Minibinder design against a Bacteroidales DUF695 protein

The starting design is a 69-residue minibinder that sits against a helix, a loop and an exposed strand of a DUF695 domain-containing protein from Bacteroidales. All structures and binding outcomes here come from a predictive model, not from measurement.

Target: MRLSDVWFTALSENESGQMITVYGRDELNEFTESGKFKERVEITWKYEGDGRGLPSDDLGEKMEAVEEALRKAMEKKDKLAILTGVYTGGGEKVWVFYTRTVRVFGERLNEALAPFELLPISIYTEMDPDWEEYKDMYEMKEWAVD

Starting design: MTLKEVLKKFNLDEEEVKFFYDFFESKKGAHLIGFFVYYDEEDGSYYIEAIWADDKGNMASFKRKLEDR

Backbone model:
């Protein structure tokens, strides 16, 4: 299976009316249909945002380094997990992965993030064999901004 | 339901529990501040959750929704 690097950008709002930027991954049909990625992992980093609910430039650079480390660890060799969406706004950033196994995902997360101090992240997992979160997010592509 | 009964119902052995309990132990200055296996009456699901902090005030957590197996 070839992993796409095609993304779309959509704008949404949370319940408080704050703008949320959604980066959604496209061209994942082979992965959604494979039945091999049944567990969803959500990694949330809450921060004190600026007046628009966004991270500072310095925090943003740190978050990009974390994202790059995670993607390399999960996707480059054996595609243990697929980053499917990234939500930013309202004082939080959320990375969404679908993984083959949470146990190995957690082990690789710790290896990838070893250079960092304890990050203020909340990791949430549940079974999502039908990729329902991804499908709901993907509906936003109709309204994507390019 | 007792902790032992929940662990058995969801097929959580000692290694699985230890995985959550020790998840952030490699981080310098980090220590466990809460470990819970609980039922959420609003959604009818059981959860396992570990909460960690360090001496700089950073807090992290790892939470999993338990599914019947």
């Amino acid at each position: 299976m070839r992993l796409s690097d095609v993304w779309f950008t959509a704008l949404s709002e949370n319940e408080s009316g704050q703008m949320i930027t959604v980066y959604g991954r496209d061209e994942l049909n082979e992965f959604t249909e494979s039945g091999k990625f049944k567990e969803r992992v959500e990694i949330t980093w809450k921060y004190e945002g600026d007046g628009r609910g966004l991270p500072s430039d310095d925090l943003g650079e740190k978050m990009e380094a974390v994202e790059e480390a995670l993607r390399k660890a999960m996707e480059k060799k054996d595609k243990l997990a697929i980053l499917t969406g990234v939500y930013t706004g309202g004082g939080e950033k959320v990375w969404v992965f679908y993984t083959r196994t949470v146990r190995v995902f957690g082990e690789r997360l710790n290896e990838a993030l070893a250079p960092f101090e304890l990050l203020p992240i909340s990791i949430y997992t549940e079974m999502d064999p039908d990729w329902e979160e991804y499908k709901d997010m993907y509906e936003m592509k109709e309204w994507a901004v390019d | 339901m007792t902790l032992k009964e929940v662990l058995k119902k969801f097929n959580l052995d000692e290694e699985e529990v230890k995985f959550f309990y020790d998840f952030f132990e490699s981080k310098k200055g980090a220590h466990l501040i809460g470990f819970f296996v609980y039922y959420d009456e609003e959604d009818g699901s059981y959860y396992i959750e570990a909460i960690w902090a360090d001496d700089k005030g950073n807090m992290a957590s790892f939470k999993r929704k338990l599914e019947d197996r």

The binder's third strand pairs with the target's through backbone hydrogen bonds from S61, K63 and K65 to target I121, I123 and T125. Its second helix lays F19 and F23 against the target helix, while F24, K27, A30, D54 and A60 surround target L118. Substitutions are always in the binder, and each candidate is built on and compared with the baseline, the best design so far.

Candidate 1. D54→E + K65→V. D54 touches target L118; K65 pairs with target T125 and lies against Y124 and E126. Predicted binding is greatly reduced. The model finds no reliable placement, so neither substitution can be singled out.

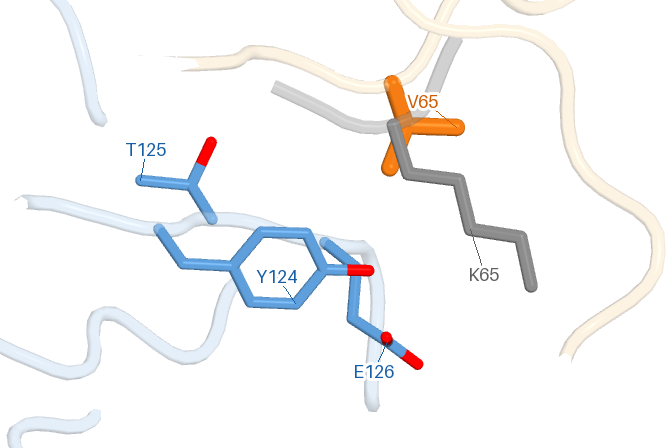
K65→V overlaid on the baseline pose near target Y124, T125 and E126, with old side chains gray, new ones orange and target residues blue. Here and below, any dashes link polar atoms that lie close in one sampled model; a bond that most other predictions lack is treated as absent in the text.

Candidate 2. S61→M + F62→M. S61 hydrogen-bonds to target S122, and F62 rests on target I123. This scores far below the baseline. Strand pairing survives, but M61 merely touches S122. Losing that hydrogen bond, or the rigid ring at 62, may be the cost.

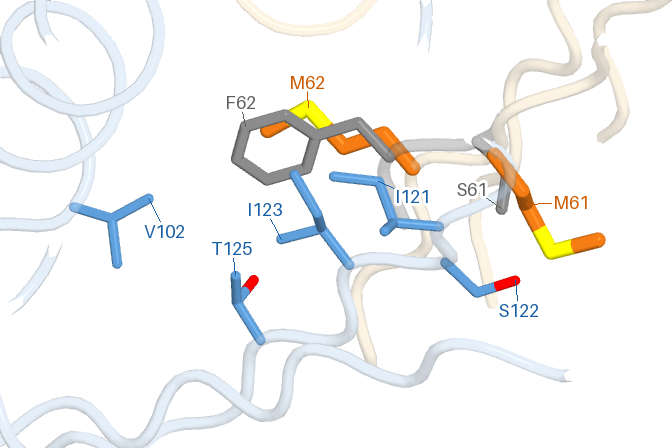
S61→M + F62→M beside target I121, S122 and I123.

Candidate 3. Y47→W + R64→Q + K65→Y. Y47 and K65 contact target Y124, and R64 forms a salt bridge with target E39. By the model, binding is much less likely, with no dependable pose. Two larger rings might crowd Y124.

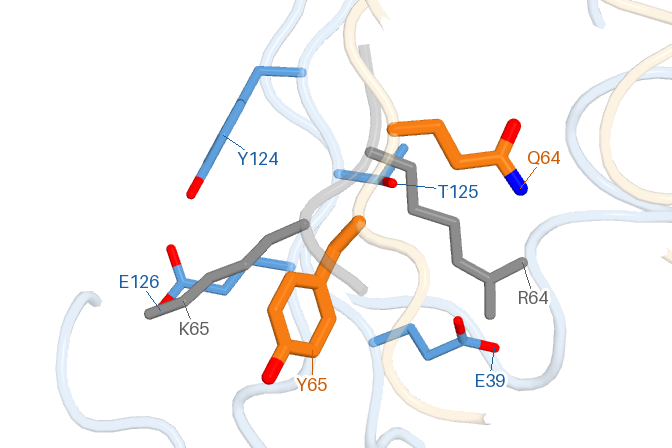
R64→Q + K65→Y with target E39, Y124, T125 and E126.

Candidate 4. K27→E + Y47→V + D54→K. K27 hydrogen-bonds to the backbone of target L113 and F116; Y47 touches target Y124, and D54 target L118. Predicted binding falls sharply, and docking is uncertain. Glutamate could be repelled by the backbone carbonyls and target E117 nearby.

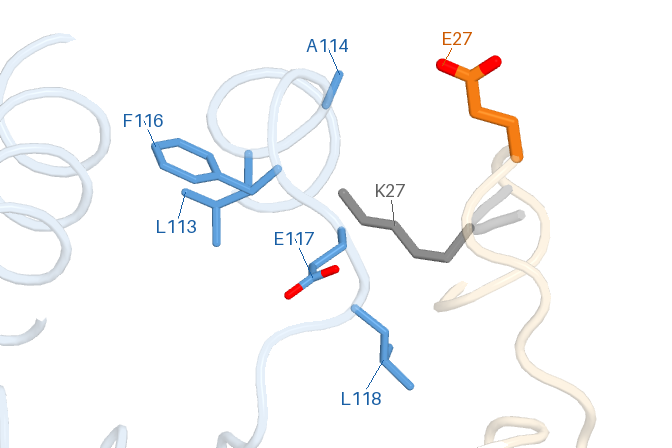
K27→E overlaid on the baseline pose near target L113, F116 and E117.

Candidate 5. A53→M + D54→M + K65→V. A53 grazes target L118, D54 rests on it, and K65 lies along target Y124 to E126. The candidate scores far below the baseline and has no convincing pose. It shares K65→V with candidate 1, but both also alter D54.

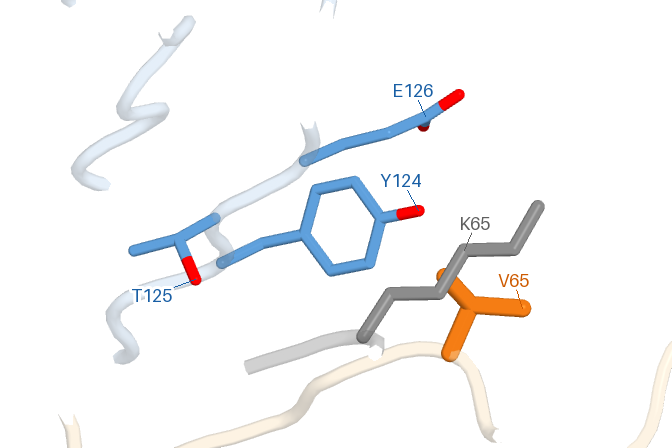
K65→V with target Y124, T125 and E126.

Candidate 6. F23→A + A53→Q + A60→P. F23 covers target L109 and N110, while A53 and A60 border target L118. Predicted binding is greatly reduced, leaving no trustworthy placement. Alanine removes a large hydrophobic surface and proline can distort a strand; either could be responsible.

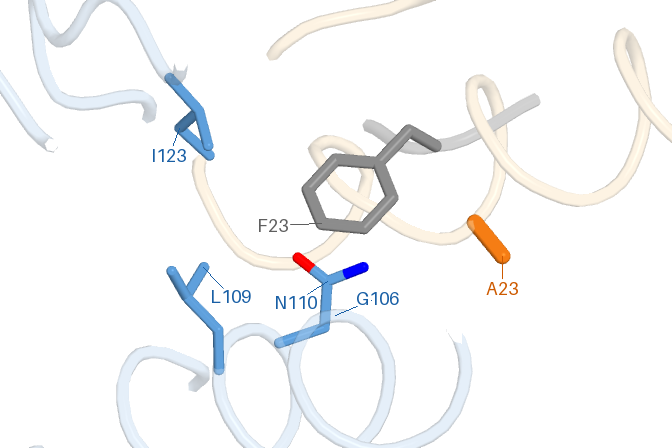
F23→A overlaid on the baseline pose near target L109, N110 and I123.

Candidate 7. F19→Y + K63→A. F19 lies on target R103, G106 and E107, and K63 against target Y124. The model rates binding much less likely. Y19 shifts to hydrogen-bond with the backbone of target V102 and R103, A63 loses Y124, and binder K27 and K56 lose target E117. These losses may outweigh the new bonds.

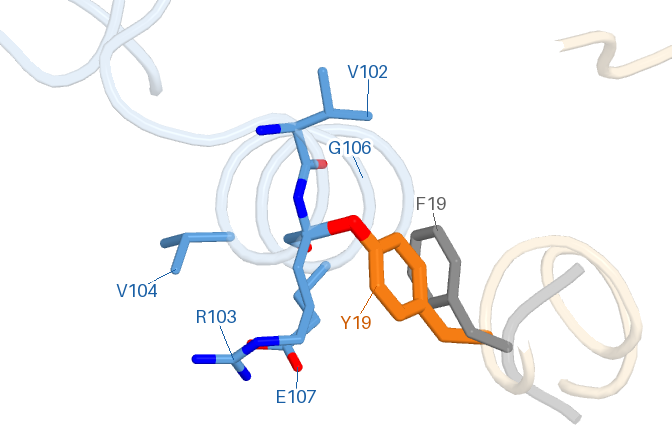
F19→Y beside target V102, R103, G106 and E107.

Candidate 8. F62→Y + K63→M. The original pair contacts target I123 and Y124. The result scores far below the baseline. Both contacts and the strand pairing persist, so the contacts do not explain the drop.

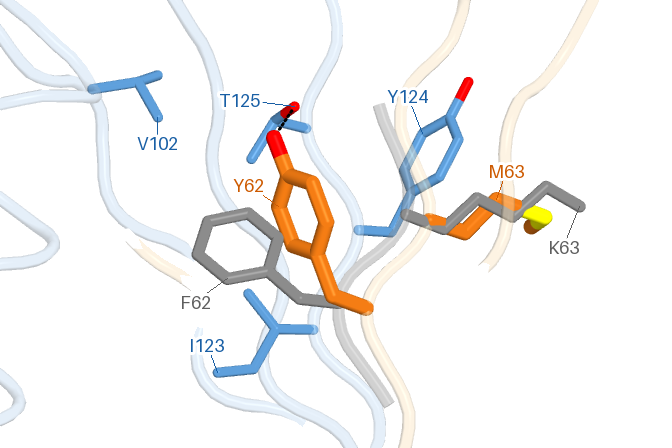
F62→Y + K63→M beside target I123, Y124 and T125.

Candidate 9. E15→D + K18→E + F19→P. E15 brushes target R103, K18 has no lasting contact, and F19 spans target R103, G106 and E107. Predicted binding is improved, and all three carry forward. D15 forms a salt bridge with R103, and P19 fits against R103 and G106. Binder K65 gains a bridge to target E126, while K56 loses its bridge to E117. Better charge pairing and a compact ring over glycine plausibly help, though their shares are unknown.

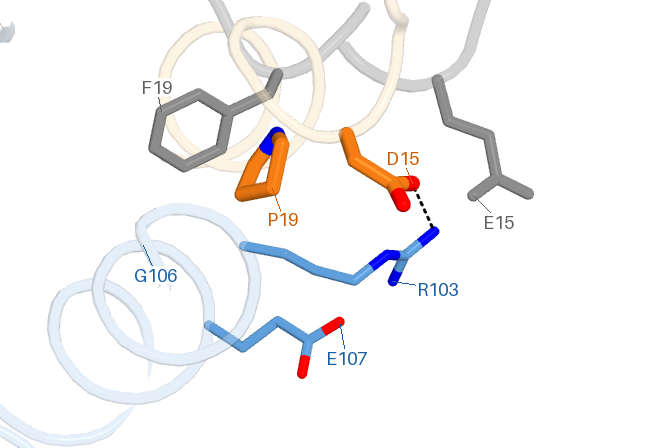
E15→D + F19→P near target R103, G106 and E107, with the old binder overlaid on the new pose.

Candidate 10. F23→M + D54→E. F23 now reaches target L109, N110, L113 and I123; D54 touches target L118. Predicted binding is reduced. E54 keeps its contact, but M23 loses L113 and I123, suggesting that methionine fills this hydrophobic patch less well.

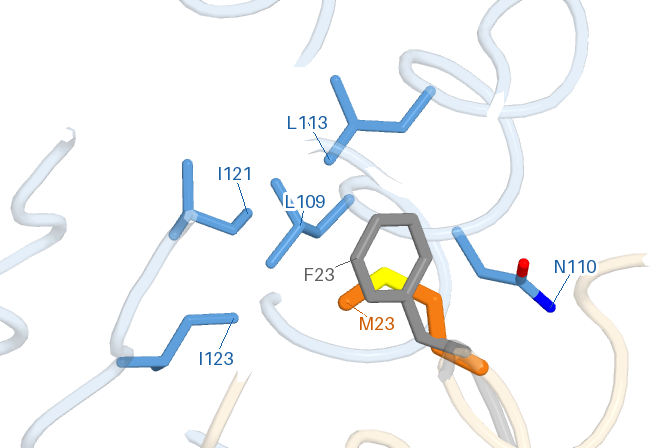
F23→M among target L109, N110, L113 and I123.

Candidate 11. D15→T + F23→V + R64→H. D15 pairs with target R103, F23 fills the patch around target L109, and R64 pairs with target E39. This scores far below the baseline. Both salt bridges disappear, and V23 falls short of L113 and I123, again pointing to a need for bulk at 23.

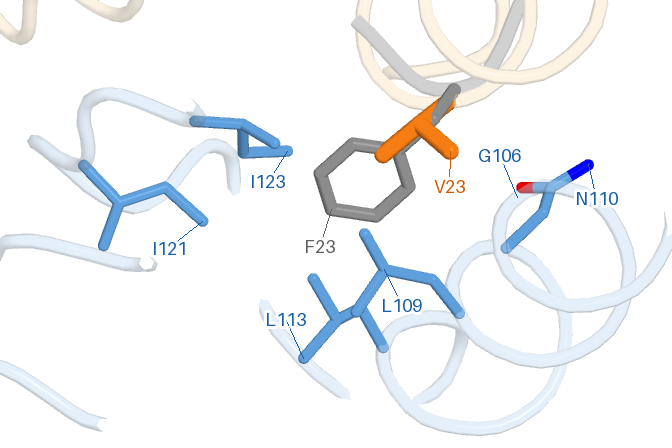
F23→V among target L109, N110, L113 and I123.

Candidate 12. F62→L + K63→F. These positions face target I123 and Y124. Binding is much less likely, by the model. F63 loses the backbone bond to target T125, and binder D15, F20 and Y47 also lose interactions, which suggests a disturbance spreading beyond the strand.

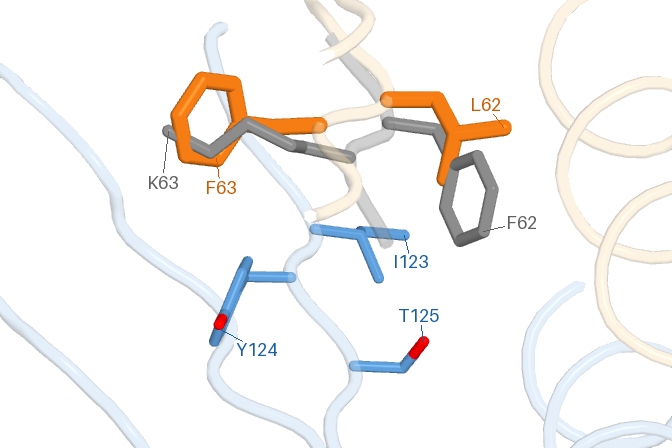
F62→L + K63→F beside target I123, Y124 and T125.

Candidate 13. K27→I + A53→Y. K27 bonds to the backbone of target L113 and F116, and A53 grazes target L118. Predicted binding is essentially unchanged, and the baseline stays. I27 gives up those bonds but still touches target E117 and L118, while Y53 adds little contact. The bonds appear dispensable, perhaps offset by new ones from binder S26 to target N110 and K56 to E117.

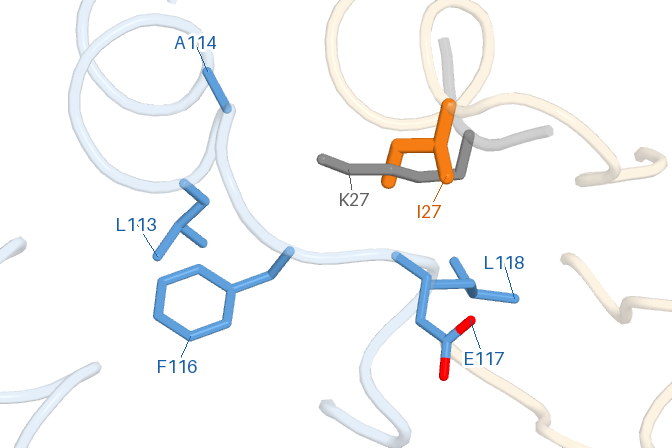
K27→I beside target L113, F116, E117 and L118.

Candidate 14. P19→Y + F20→D. P19 touches target R103 and G106; F20 nestles among target V102, F105, G106, L109, I123 and T125. Predicted binding drops steeply, with no settled pose. A charge in this largely nonpolar pocket is probably costly, although Y19 also featured in candidate 7.

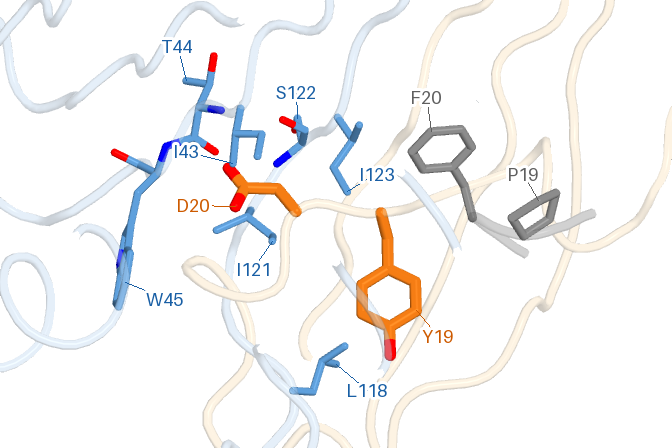
P19→Y + F20→D overlaid on the baseline pose, with target W45, L118, I121 and I123.

Candidate 15. D15→P + K63→R + R64→L. D15 and R64 bridge to target R103 and E39, and K63 pairs with target I123 and T125. The candidate scores far below the baseline. Both bridges go, though binder E18 picks up R103. R63 loses its T125 bond and L64 scarcely reaches that residue, so frayed strand pairing may contribute.

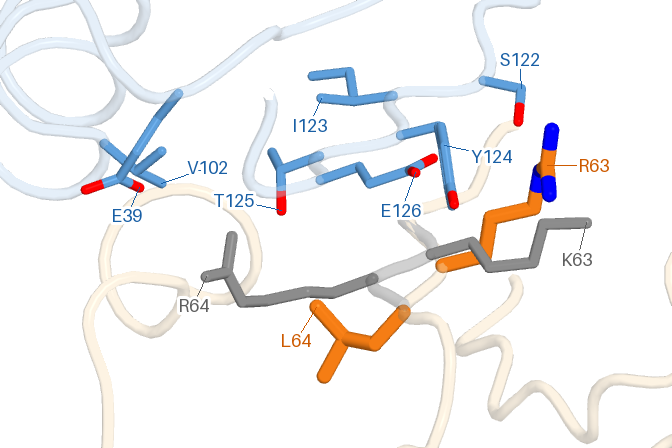
K63→R + R64→L near target E39, I123, Y124 and T125.

Candidate 16. E16→K + N58→T. E16 touches target V102 and sits near the like-charged E39; N58 skims target L118 and P120. By the model, binding is more likely, and both substitutions join the baseline. K16 forms a salt bridge with E39, and T58 settles against L118, L119 and P120. Binder K56 regains target E117, while D15 loses its R103 bridge. Turning repulsion into attraction and filling out the loop contact could both help.

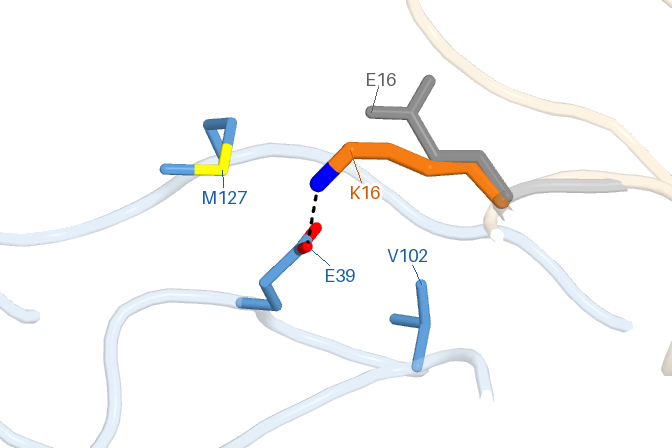
E16→K near target E39, V102 and M127.

Candidate 17. S45→A + M59→Q + R64→M. S45 has no persistent contact, M59 grazes target L119 to I121, and R64 bonds to target E39 and T125. This scores about level with the baseline, which is retained. M64 loses both bonds and binder K65 loses its strand pairing, while D15 and E18 bridge to target R103. Those bridges may compensate, and K16 may make R64 less necessary.

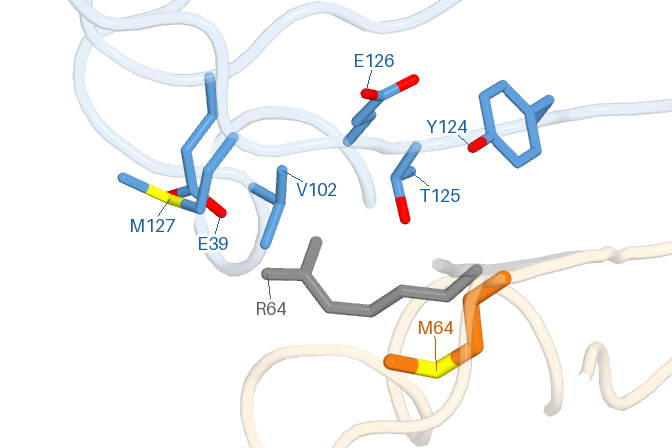
R64→M near target E39, Y124 and T125.

Candidate 18. K27→E + A30→I. Both original residues touch target L118, and K27 also bonds to the neighboring target backbone. Predicted binding is greatly reduced, and no clear pose emerges. Since isoleucine was tolerated at 27, negative charge is a likelier problem than losing lysine, though I30 could also crowd L118.

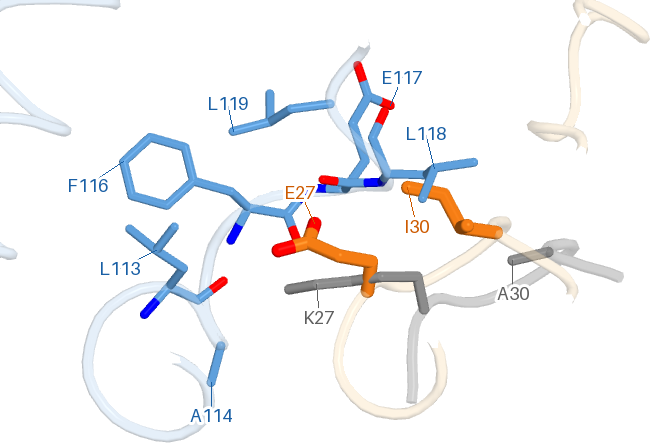
K27→E + A30→I overlaid on the baseline pose near target L113, F116, E117 and L118.

The best design is candidate 16, carrying E15→D + E16→K + K18→E + F19→P + N58→T. It scores far above the start, with a confidently predicted interface.

Final design: MTLKEVLKKFNLDEDKVEPFYDFFESKKGAHLIGFFVYYDEEDGSYYIEAIWADDKGTMASFKRKLEDR

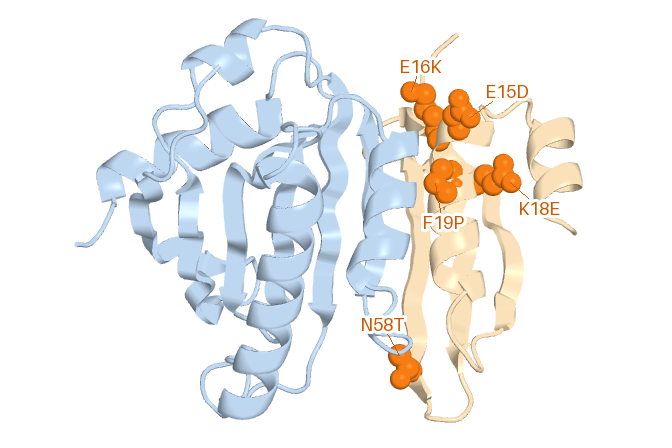
The final complex, with the target pale blue, the binder pale orange and side chains that differ from the start as orange spheres.

The predictions favor a binder that pairs a strand with target I121 to T125 and buries phenylalanines at 20, 23 and 24 against the surface running from target V102 through L109 and L113 to L118 and I123. Around that core they favor acidic residues near target R103, compact proline at 19 over G106, lysine at 16 facing E39, and threonine at 58 against L118 to P120. Binder S61, F62 and K63 are best kept, as every candidate altering them scores far lower, while K27 and R64 can be replaced in some combinations. The changes to avoid are a smaller or more flexible side chain at 23, tyrosine at 19, negative charge at 20 or 27, and valine or tyrosine at 65. Every candidate combines substitutions, so each single-position preference remains an inference.